Nanobody mutations at a helical face of 15-hydroxyprostaglandin dehydrogenase

An aspartate sits midway along a target helix, with glutamines on one side and alanines and a leucine on the other. It belongs to 15-hydroxyprostaglandin dehydrogenase [NAD(+)] from Euthyneura, and the sequence used may be just one domain of the enzyme. The binder is a nanobody. All structures and binding effects here are computed by a model, and none is measured.

Target sequence: MELSGKVVFITGAAQGLGKGYTEALLEKGAKVFFGDVNSTVGLATLTELQERFGEANVRFVAFDVTNHQQFKDAFALAVTEFGHVDIMVNNAGIMNEAKWELMISINFVSNLH

Starting nanobody: QVQLVESGGGLVQAGGSLRLSCAASGSISSINSMGWYRQAPGKQRELVAAIFSSGLIYYADSVKGRFTISRDNAKNTVYLQMNSLKPGDTAVYYCNLKDEPYDGLDDYWGQGTQVTVSS

Co-folded model of the target and the binder:
């Protein structure tokens, strides 16, 4: 409930710690648009999370975070699908976007497990 | 101004295929993306598929594996190949072009083409 109405864009989130952060954000009431280079694992994670949290609350796109234009396009998709992005979680690498002035530390999300 | 003309809609039986086309013309600066949205009666318009100049392609989950988006850059034309159509795919399909003229993103829409899938 603390994150109800918040939209999170998170990278490197198909598995491992990134998946764990995505789950914790969804449990807090956030909507999550997540990305990963691994399309197969990402689609499997998407299916699981949509079943648990609802199709309207989580989306996935496969993209390469090292391709700056693909990263920009993936972010634009998150805005298209959810109307805005409030929080960016820099799990796969360093990202600094001027439109996103709120960051939730990975330590905050990890305390939810 | 940019004009988008959709074609290829129509009536088809479930399990059938259609190919939508959308040709863009006018004062186009630098296309960021082209794509397809759809809206069924009483529903919100939803993104179906998008193809970006970066090479990124996105599909809504409900159409993944059945629909394929492609673009002919020389003609500024985007296509949506729709296979294994289901009655739930019935909607007006709208072409979308996002043009990035410098420091903005201009959003253009077609008038829509009806797709009806009968059981």
């Amino acid at each position: 409930m603390e994150l109800s109405g918040k939209v999170v864009f998170i990278t490197g989130a198909a598995q491992g710690l990134g998946k764990g952060y995505t789950e914790a954000l969804l449990e807090k009431g956030a909507k999550v648009f997540f990305g990963d280079v691994n399309s197969t694992v990402g689609l499997a994670t998407l299916t699981e999370l949509q079943e648990r949290f609802g199709e309207a609350n989580v989306r996935f796109v496969a993209f390469d975070v090292t391709n700056h234009q693909q990263f920009k396009d993936a972010f634009a998709l998150a805005v298209t699908e959810f109307g805005h992005v409030d929080i960016m979680v820099n799990n796969a690498g360093i990202m600094n976007e001027a439109k996103w002035e709120l960051m939730i530390s990975i330590n905050f999300v990890s305390n939810l497990h | 101004q940019v004009q988008l003309v959709e074609s290829g809609g129509g009536l088809v039986q479930a399990g059938g295929s259609l190919r939508l086309s959308c040709a863009a013309s006018g004062s186009i600066s630098s296309i960021n993306s082209m794509g397809w949205y759809r809206q069924a009666p009483g529903k919100q318009r939803e993104l179906v598929a998008a193809i970006f100049s970066s090479g990124l392609i996105y599909y809504a989950d409900s159409v993944k594996g059945r629909f394929t988006i492609s673009r002919d850059n020389a003609k500024n034309t985007v296509y949506l190949q729709m296979n294994s159509l289901k009655p739930g795919d019935t909607a007006v399909y709208y072409c979308n072009l996002k043009d990035e003229p410098y420091d903005g993103l201009d959003d253009y829409w077609g008038q829509g083409t009806q797709v009806t899938v009968s059981s």

Numbering runs sequentially along each chain, with no antibody scheme. That aspartate is Asp73, and it accepts hydrogen bonds from the binder's Asn32 in CDR1 and Ser54 in CDR2. Also in CDR2, Phe52, Leu56 and Tyr58 cover the helix and the neighbouring strand, while Glu100 in CDR3 pairs with target Lys72. Mutations are always in the binder. Each mutant is made from the current lead, initially the starting nanobody, and compared with it.

What happens when Gly55 to Thr is combined with Ile57 to Leu in CDR2?

Prediction: The mutant comes out far behind. Gly55 only grazes target Gln70, and Ile57 target Val61, yet the model can no longer place the binder reliably. Such light contacts do not explain the loss. Glycine may permit a loop shape that threonine resists, but neither mutation is tested alone.

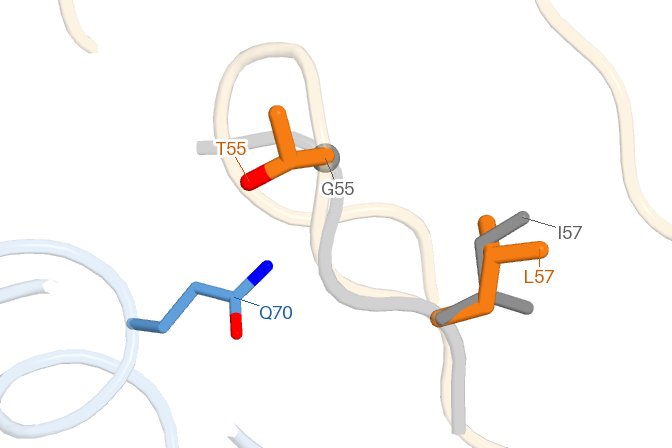
Gly55 to Thr and Ile57 to Leu near Gln70, with old side chains gray, new ones orange and target residues blue. The close-ups each come from a single predicted structure, whose polar contacts are dashed; the description keeps to bonds found in a majority of the models.

How does Ile57 to Phe fare together with Tyr58 to Val?

Prediction: This pair falls far behind, without a dependable pose. Tyr58 lies against target Val61, Leu77 and Glu81 and hydrogen bonds to that glutamate. Valine has neither the reach nor the hydroxyl for this, though the bulkier ring at the marginal position 57 may also contribute.

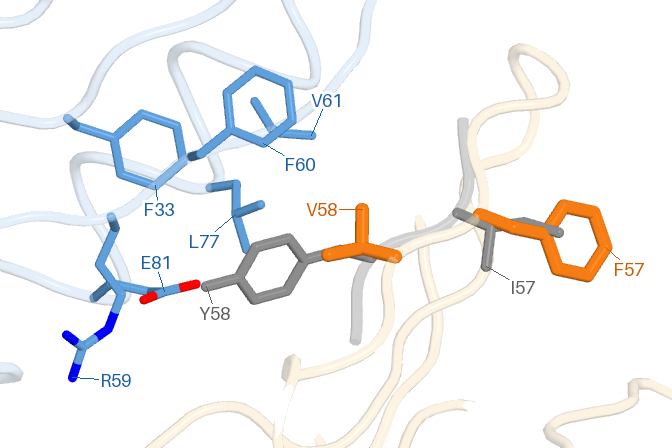
Ile57 to Phe and Tyr58 to Val, with target Val61, Leu77 and Glu81.

What about Phe52 to Leu with Tyr58 to Glu?

Prediction: The current lead stays well ahead, and the mutant's placement is uncertain. Phe52 rests on target Asp73 and Leu77, so both rings flanking Leu77 disappear at once. A glutamate at 58 could also be repelled by target Glu81.

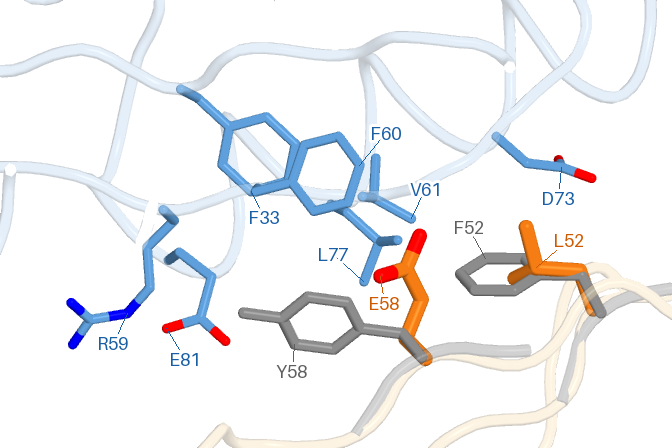
Phe52 to Leu and Tyr58 to Glu, with target Asp73, Leu77 and Glu81.

Suppose Phe52 to Trp is paired with Ile57 to Thr. What follows?

Prediction: The mutant comes out ahead and becomes the current lead. Trp52 keeps the packing on target Asp73 and Leu77 and extends to Ala76, whose small side chain plausibly leaves room for a broad ring. Thr57 merely brushes Leu77.

The pose also shifts. Binder Ser53 gains a hydrogen bond to target Gln69, and Ser54 now packs on Asp73 and bonds to it through its backbone as well. Binder Asn32 loses its bond to Asp73, Tyr58 leaves Val61, and framework Asp61 loses a bond to target Gln50. Tryptophan is a tempting explanation for the gain, but this mutant cannot separate the two mutations.

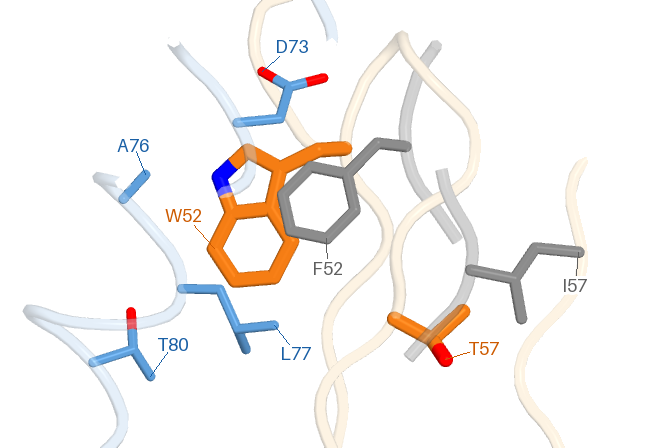
Phe52 to Trp and Ile57 to Thr, with target Asp73, Ala76 and Leu77.

Does Leu56 to Ile, a change of branching within CDR2, make a difference?

Prediction: It moves ahead, and Ile56 is carried forward. In the shifted pose, leucine touches target Val61, Asp73 and Ala74. Isoleucine retains these and adds Leu77, which suggests that its shape better fits the largely nonpolar patch between strand and helix.

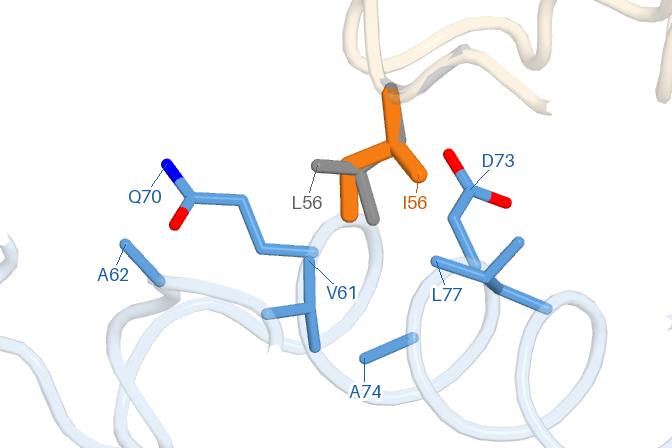
Leu56 to Ile, with target Val61, Asp73, Ala74 and Leu77.

What is the effect of Trp52 to Arg together with Ile56 to Ser?

Prediction: The mutant lands far behind, and no convincing complex forms in the model. Arginine could in principle pair with target Asp73, but it lacks the broad ring that covers Ala76 and Leu77. Serine is small and polar for the patch at Val61 and Ala74. Either loss of packing could be responsible.

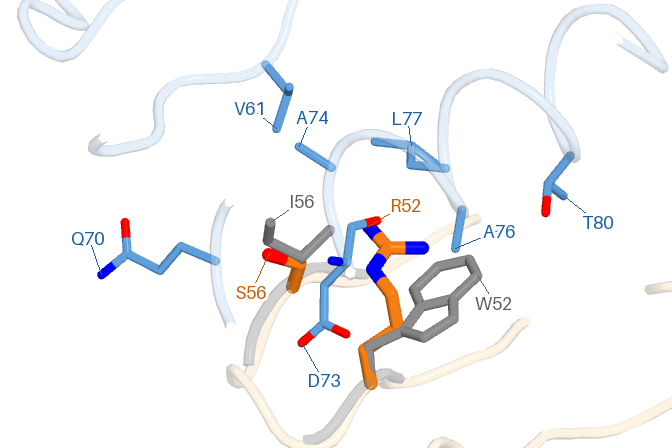
Trp52 to Arg and Ile56 to Ser, with target Val61, Asp73, Ala76 and Leu77.

How does the CDR2 mutation Ser53 to Val compare?

Prediction: It trails by a wide margin, with no trustworthy pose. Ser53 hydrogen bonds to target Gln69, which a valine side chain cannot do. The missing hydroxyl, the added branch or both probably make it unsuitable at this polar end of the helix.

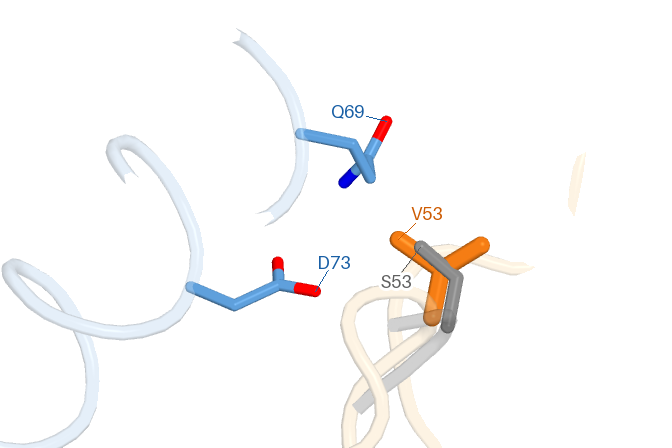
Ser53 to Val, with target Gln69 and Asp73.

And at the next position, Ser54 to Asp?

Prediction: This too comes out far behind, and the pose becomes unreliable. Ser54 nestles against target Gln69, Gln70 and Asp73, bonding to Asp73 through both side chain and backbone. Aspartate would replace a hydrogen bond donor with a negative charge directly opposite another, so repulsion is a likely cause.

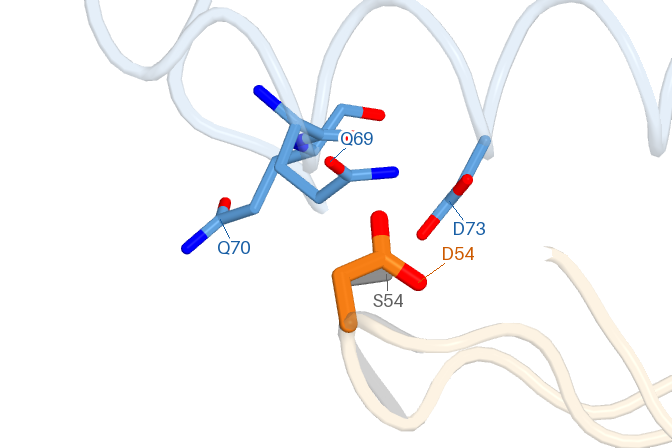
Ser54 to Asp, with target Gln69, Gln70 and Asp73.

What results from Ile56 to Met plus Glu100 to Gln in CDR3?

Prediction: The pair finishes far behind, with no settled binding position. Methionine swaps the compact branch on target Val61 and Leu77 for a flexible chain. Glutamine keeps the size of Glu100 but removes the charge needed for its salt bridge with target Lys72. This mutant alone cannot say which matters more.

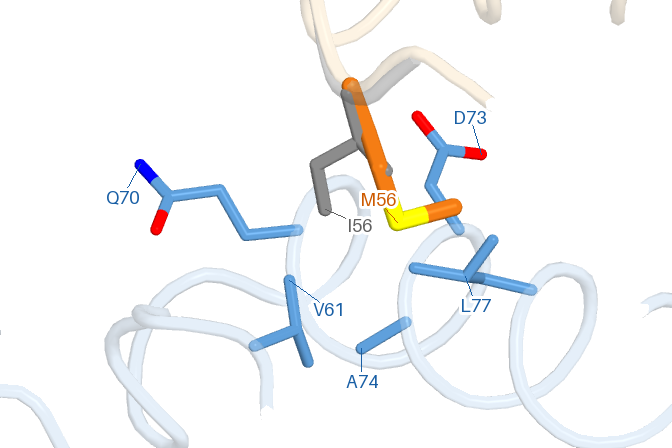
Ile56 to Met, with target Val61, Asp73, Ala74 and Leu77.

Where does Tyr58 to Val, joined by Pro101 to Ser in CDR3, leave the design?

Prediction: Far behind the current lead, and without a credible pose. Tyr58 now spans target Leu77, Thr80 and Glu81, a stretch valine is probably too short to cover. Pro101 has no persistent target contact, although replacing it could loosen the loop that carries Glu100.

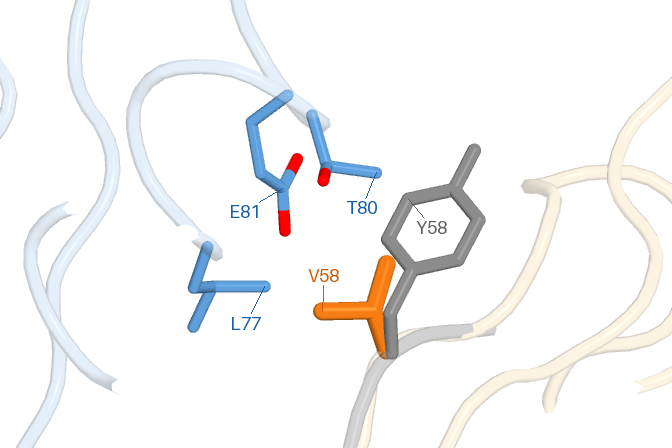
Tyr58 to Val, with target Leu77, Thr80 and Glu81.

What if Ser53 to Tyr accompanies Ser54 to Ala?

Prediction: The mutant drops far behind, and the model cannot settle on a pose. Tyrosine has a hydroxyl, but holds it much farther out than the serine that bonds to target Gln69. Alanine gives up the side-chain bond to Asp73. Together they probably disrupt this close polar fit.

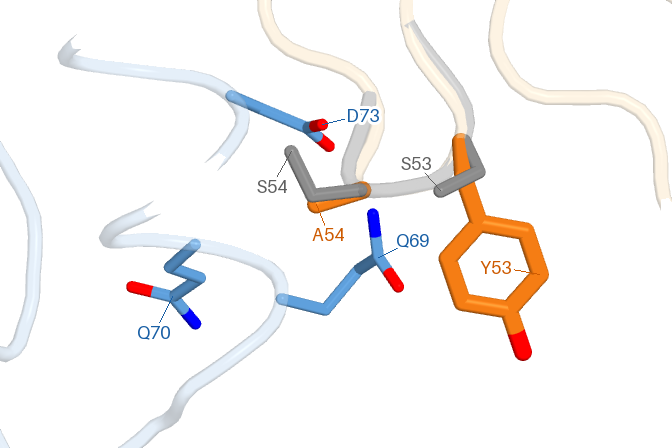
Ser53 to Tyr and Ser54 to Ala, with target Gln69, Gln70 and Asp73.

How does Tyr58 to Met do by itself?

Prediction: It comes out far behind, again with an uncertain pose. Methionine is long and hydrophobic, but lacks the flat ring that lies over target Leu77, Thr80 and Glu81. Since nothing else changes, this position appears to need more than nonpolar bulk.

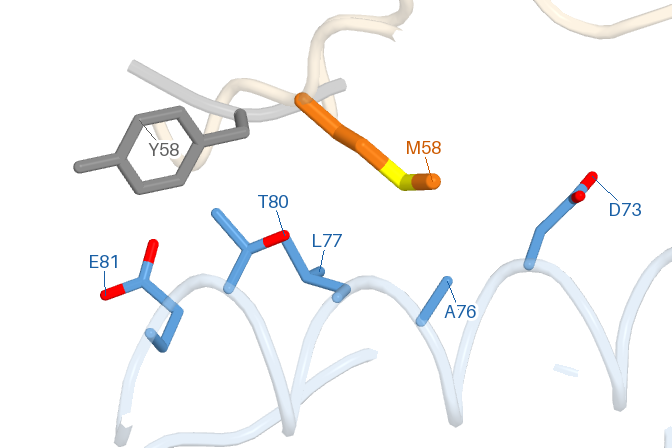
Tyr58 to Met, with target Leu77, Thr80 and Glu81.

What comes of Ser53 to Tyr with Glu100 to Arg?

Prediction: A large gap opens in the current lead's favor, and the mutant has no reliable placement. Arginine puts a positive charge where glutamate paired with target Lys72, while tyrosine may crowd the spot beside Gln69. Both are plausible liabilities, and their shares are unknown.

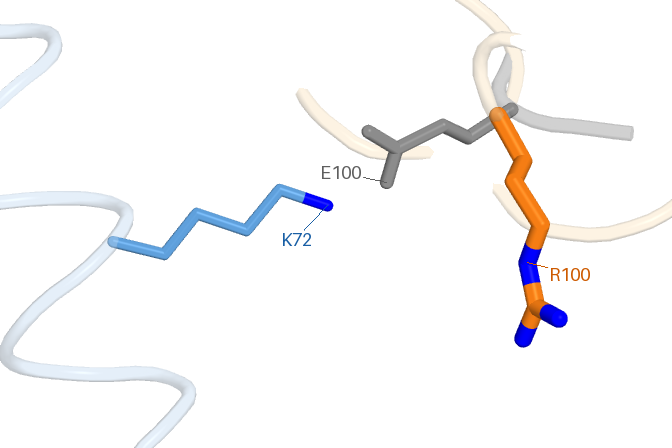
Glu100 to Arg, with target Lys72.

How does Asn32 to Gln in CDR1 fare with Thr57 to Ile, which restores the starting residue?

Prediction: The mutant comes out ahead, and both mutations enter the current lead. Before and after, position 32 only skims target Lys72 and position 57 only skims Leu77, so their own contacts do not explain the gain. Binder Ser53 acquires a hydrogen bond to Asp73, hinting at an indirect adjustment of CDR2 that cannot be assigned to either mutation.

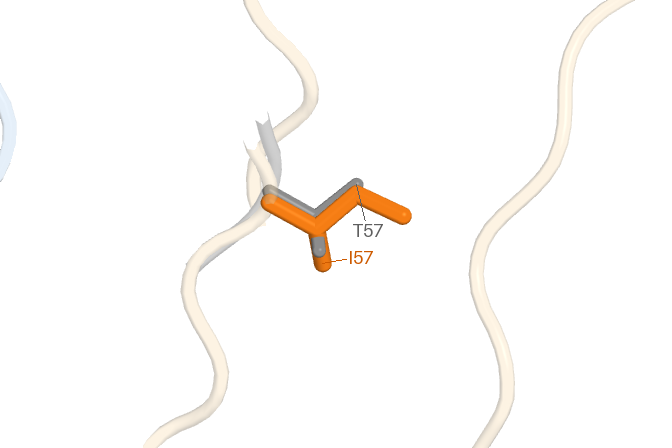
Thr57 to Ile, with no target residue near enough to be drawn.

What does Ser54 to Asp do alongside Ile56 to Leu?

Prediction: The combination is far behind and yields no dependable pose. Aspartate again confronts target Asp73, and leucine is the residue that missed Leu77 earlier. Designs with Leu56 hold a pose, whereas Asp54 alone does not, so the aspartate is probably the main cause.

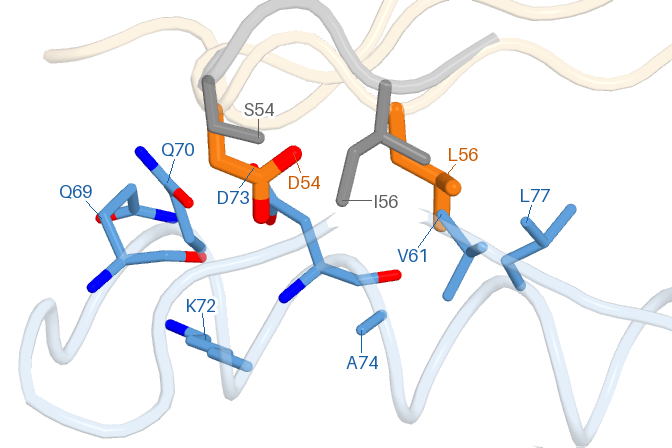
Ser54 to Asp and Ile56 to Leu, with target Gln70, Asp73, Ala74 and Leu77.

What happens with Tyr58 to Arg?

Prediction: The mutant comes out far behind. Arg58 does form a salt bridge with target Glu81, packs on Leu77 and Glu81, and hydrogen bonds to the backbone of Phe60. However, it gives up Thr80, while binder Trp52 loses Ala76 and Ile56 loses Leu77. Framework Asp61 also approaches the like-charged target Glu55, although Lys64 moves away from target Arg59. The new polar contacts apparently cannot repay the lost packing along the helix.

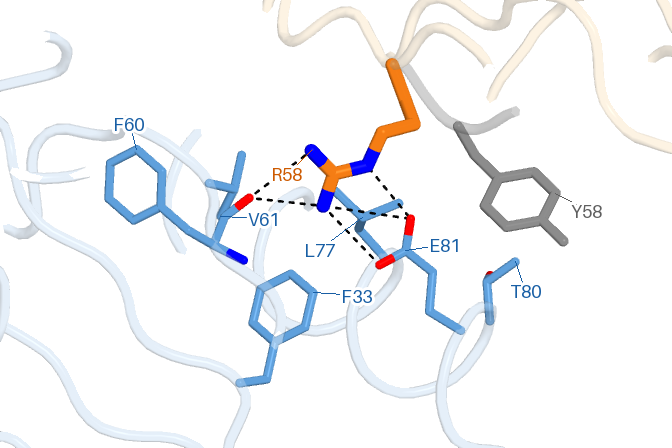
Tyr58 to Arg, with target Phe60, Leu77, Thr80 and Glu81.

How does Ile56 to Met compare when made alone?

Prediction: It comes out behind. Met56 keeps target Val61, Asp73 and Ala74 and reaches Phe63 and Gln70, but loses Leu77, and binder Ser54 no longer packs on Gln69. Touching more residues seems less useful than fitting against Leu77. Because the pose survives here, Glu100 to Gln probably contributed to the larger loss when the two were combined.

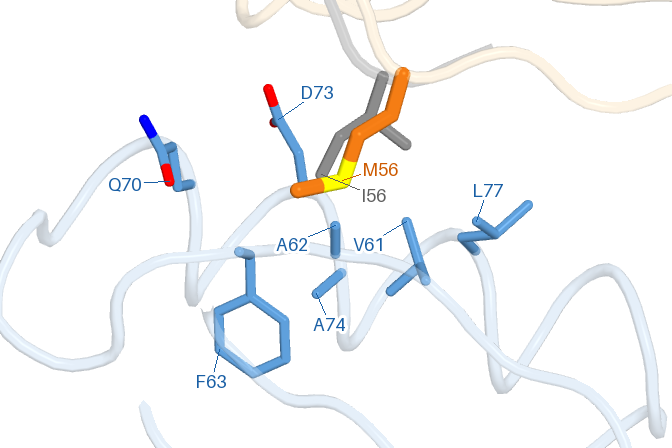
Ile56 to Met, with target Val61, Phe63, Gln70, Ala74 and Leu77.

The best design overall carries Asn32 to Gln, Phe52 to Trp and Leu56 to Ile, with position 57 back at isoleucine. It comes out far ahead of the starting nanobody in the prediction, and its interface is modelled with confidence.

Final nanobody: QVQLVESGGGLVQAGGSLRLSCAASGSISSIQSMGWYRQAPGKQRELVAAIWSSGIIYYADSVKGRFTISRDNAKNTVYLQMNSLKPGDTAVYYCNLKDEPYDGLDDYWGQGTQVTVSS

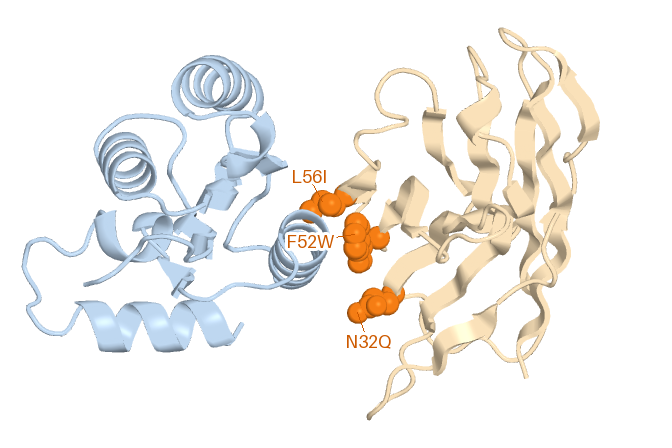
The final complex, with the target pale blue, the binder pale orange and side chains that differ from the start as orange spheres.

For this target, the predictions favor a CDR2 that follows the helix from its polar end to its nonpolar middle. Small hydroxyl side chains, Ser53 and Ser54, suit target Gln69 and Asp73. A broad aromatic ring at 52 covers Ala76 and Leu77, a compact branched isoleucine at 56 joins Val61 and Ala74 to Leu77, and tyrosine at 58 spans Leu77, Thr80 and Glu81. An acidic residue at 100 appears useful opposite Lys72, though it is never changed alone.

The predictions argue against a negative charge at 54, valine at 53, methionine at 56 and trading the ring at 58 for a flexible chain, even one that gains a salt bridge. Above all, they favor keeping Asp73 supplied with hydrogen bond donors and Leu77 closely covered.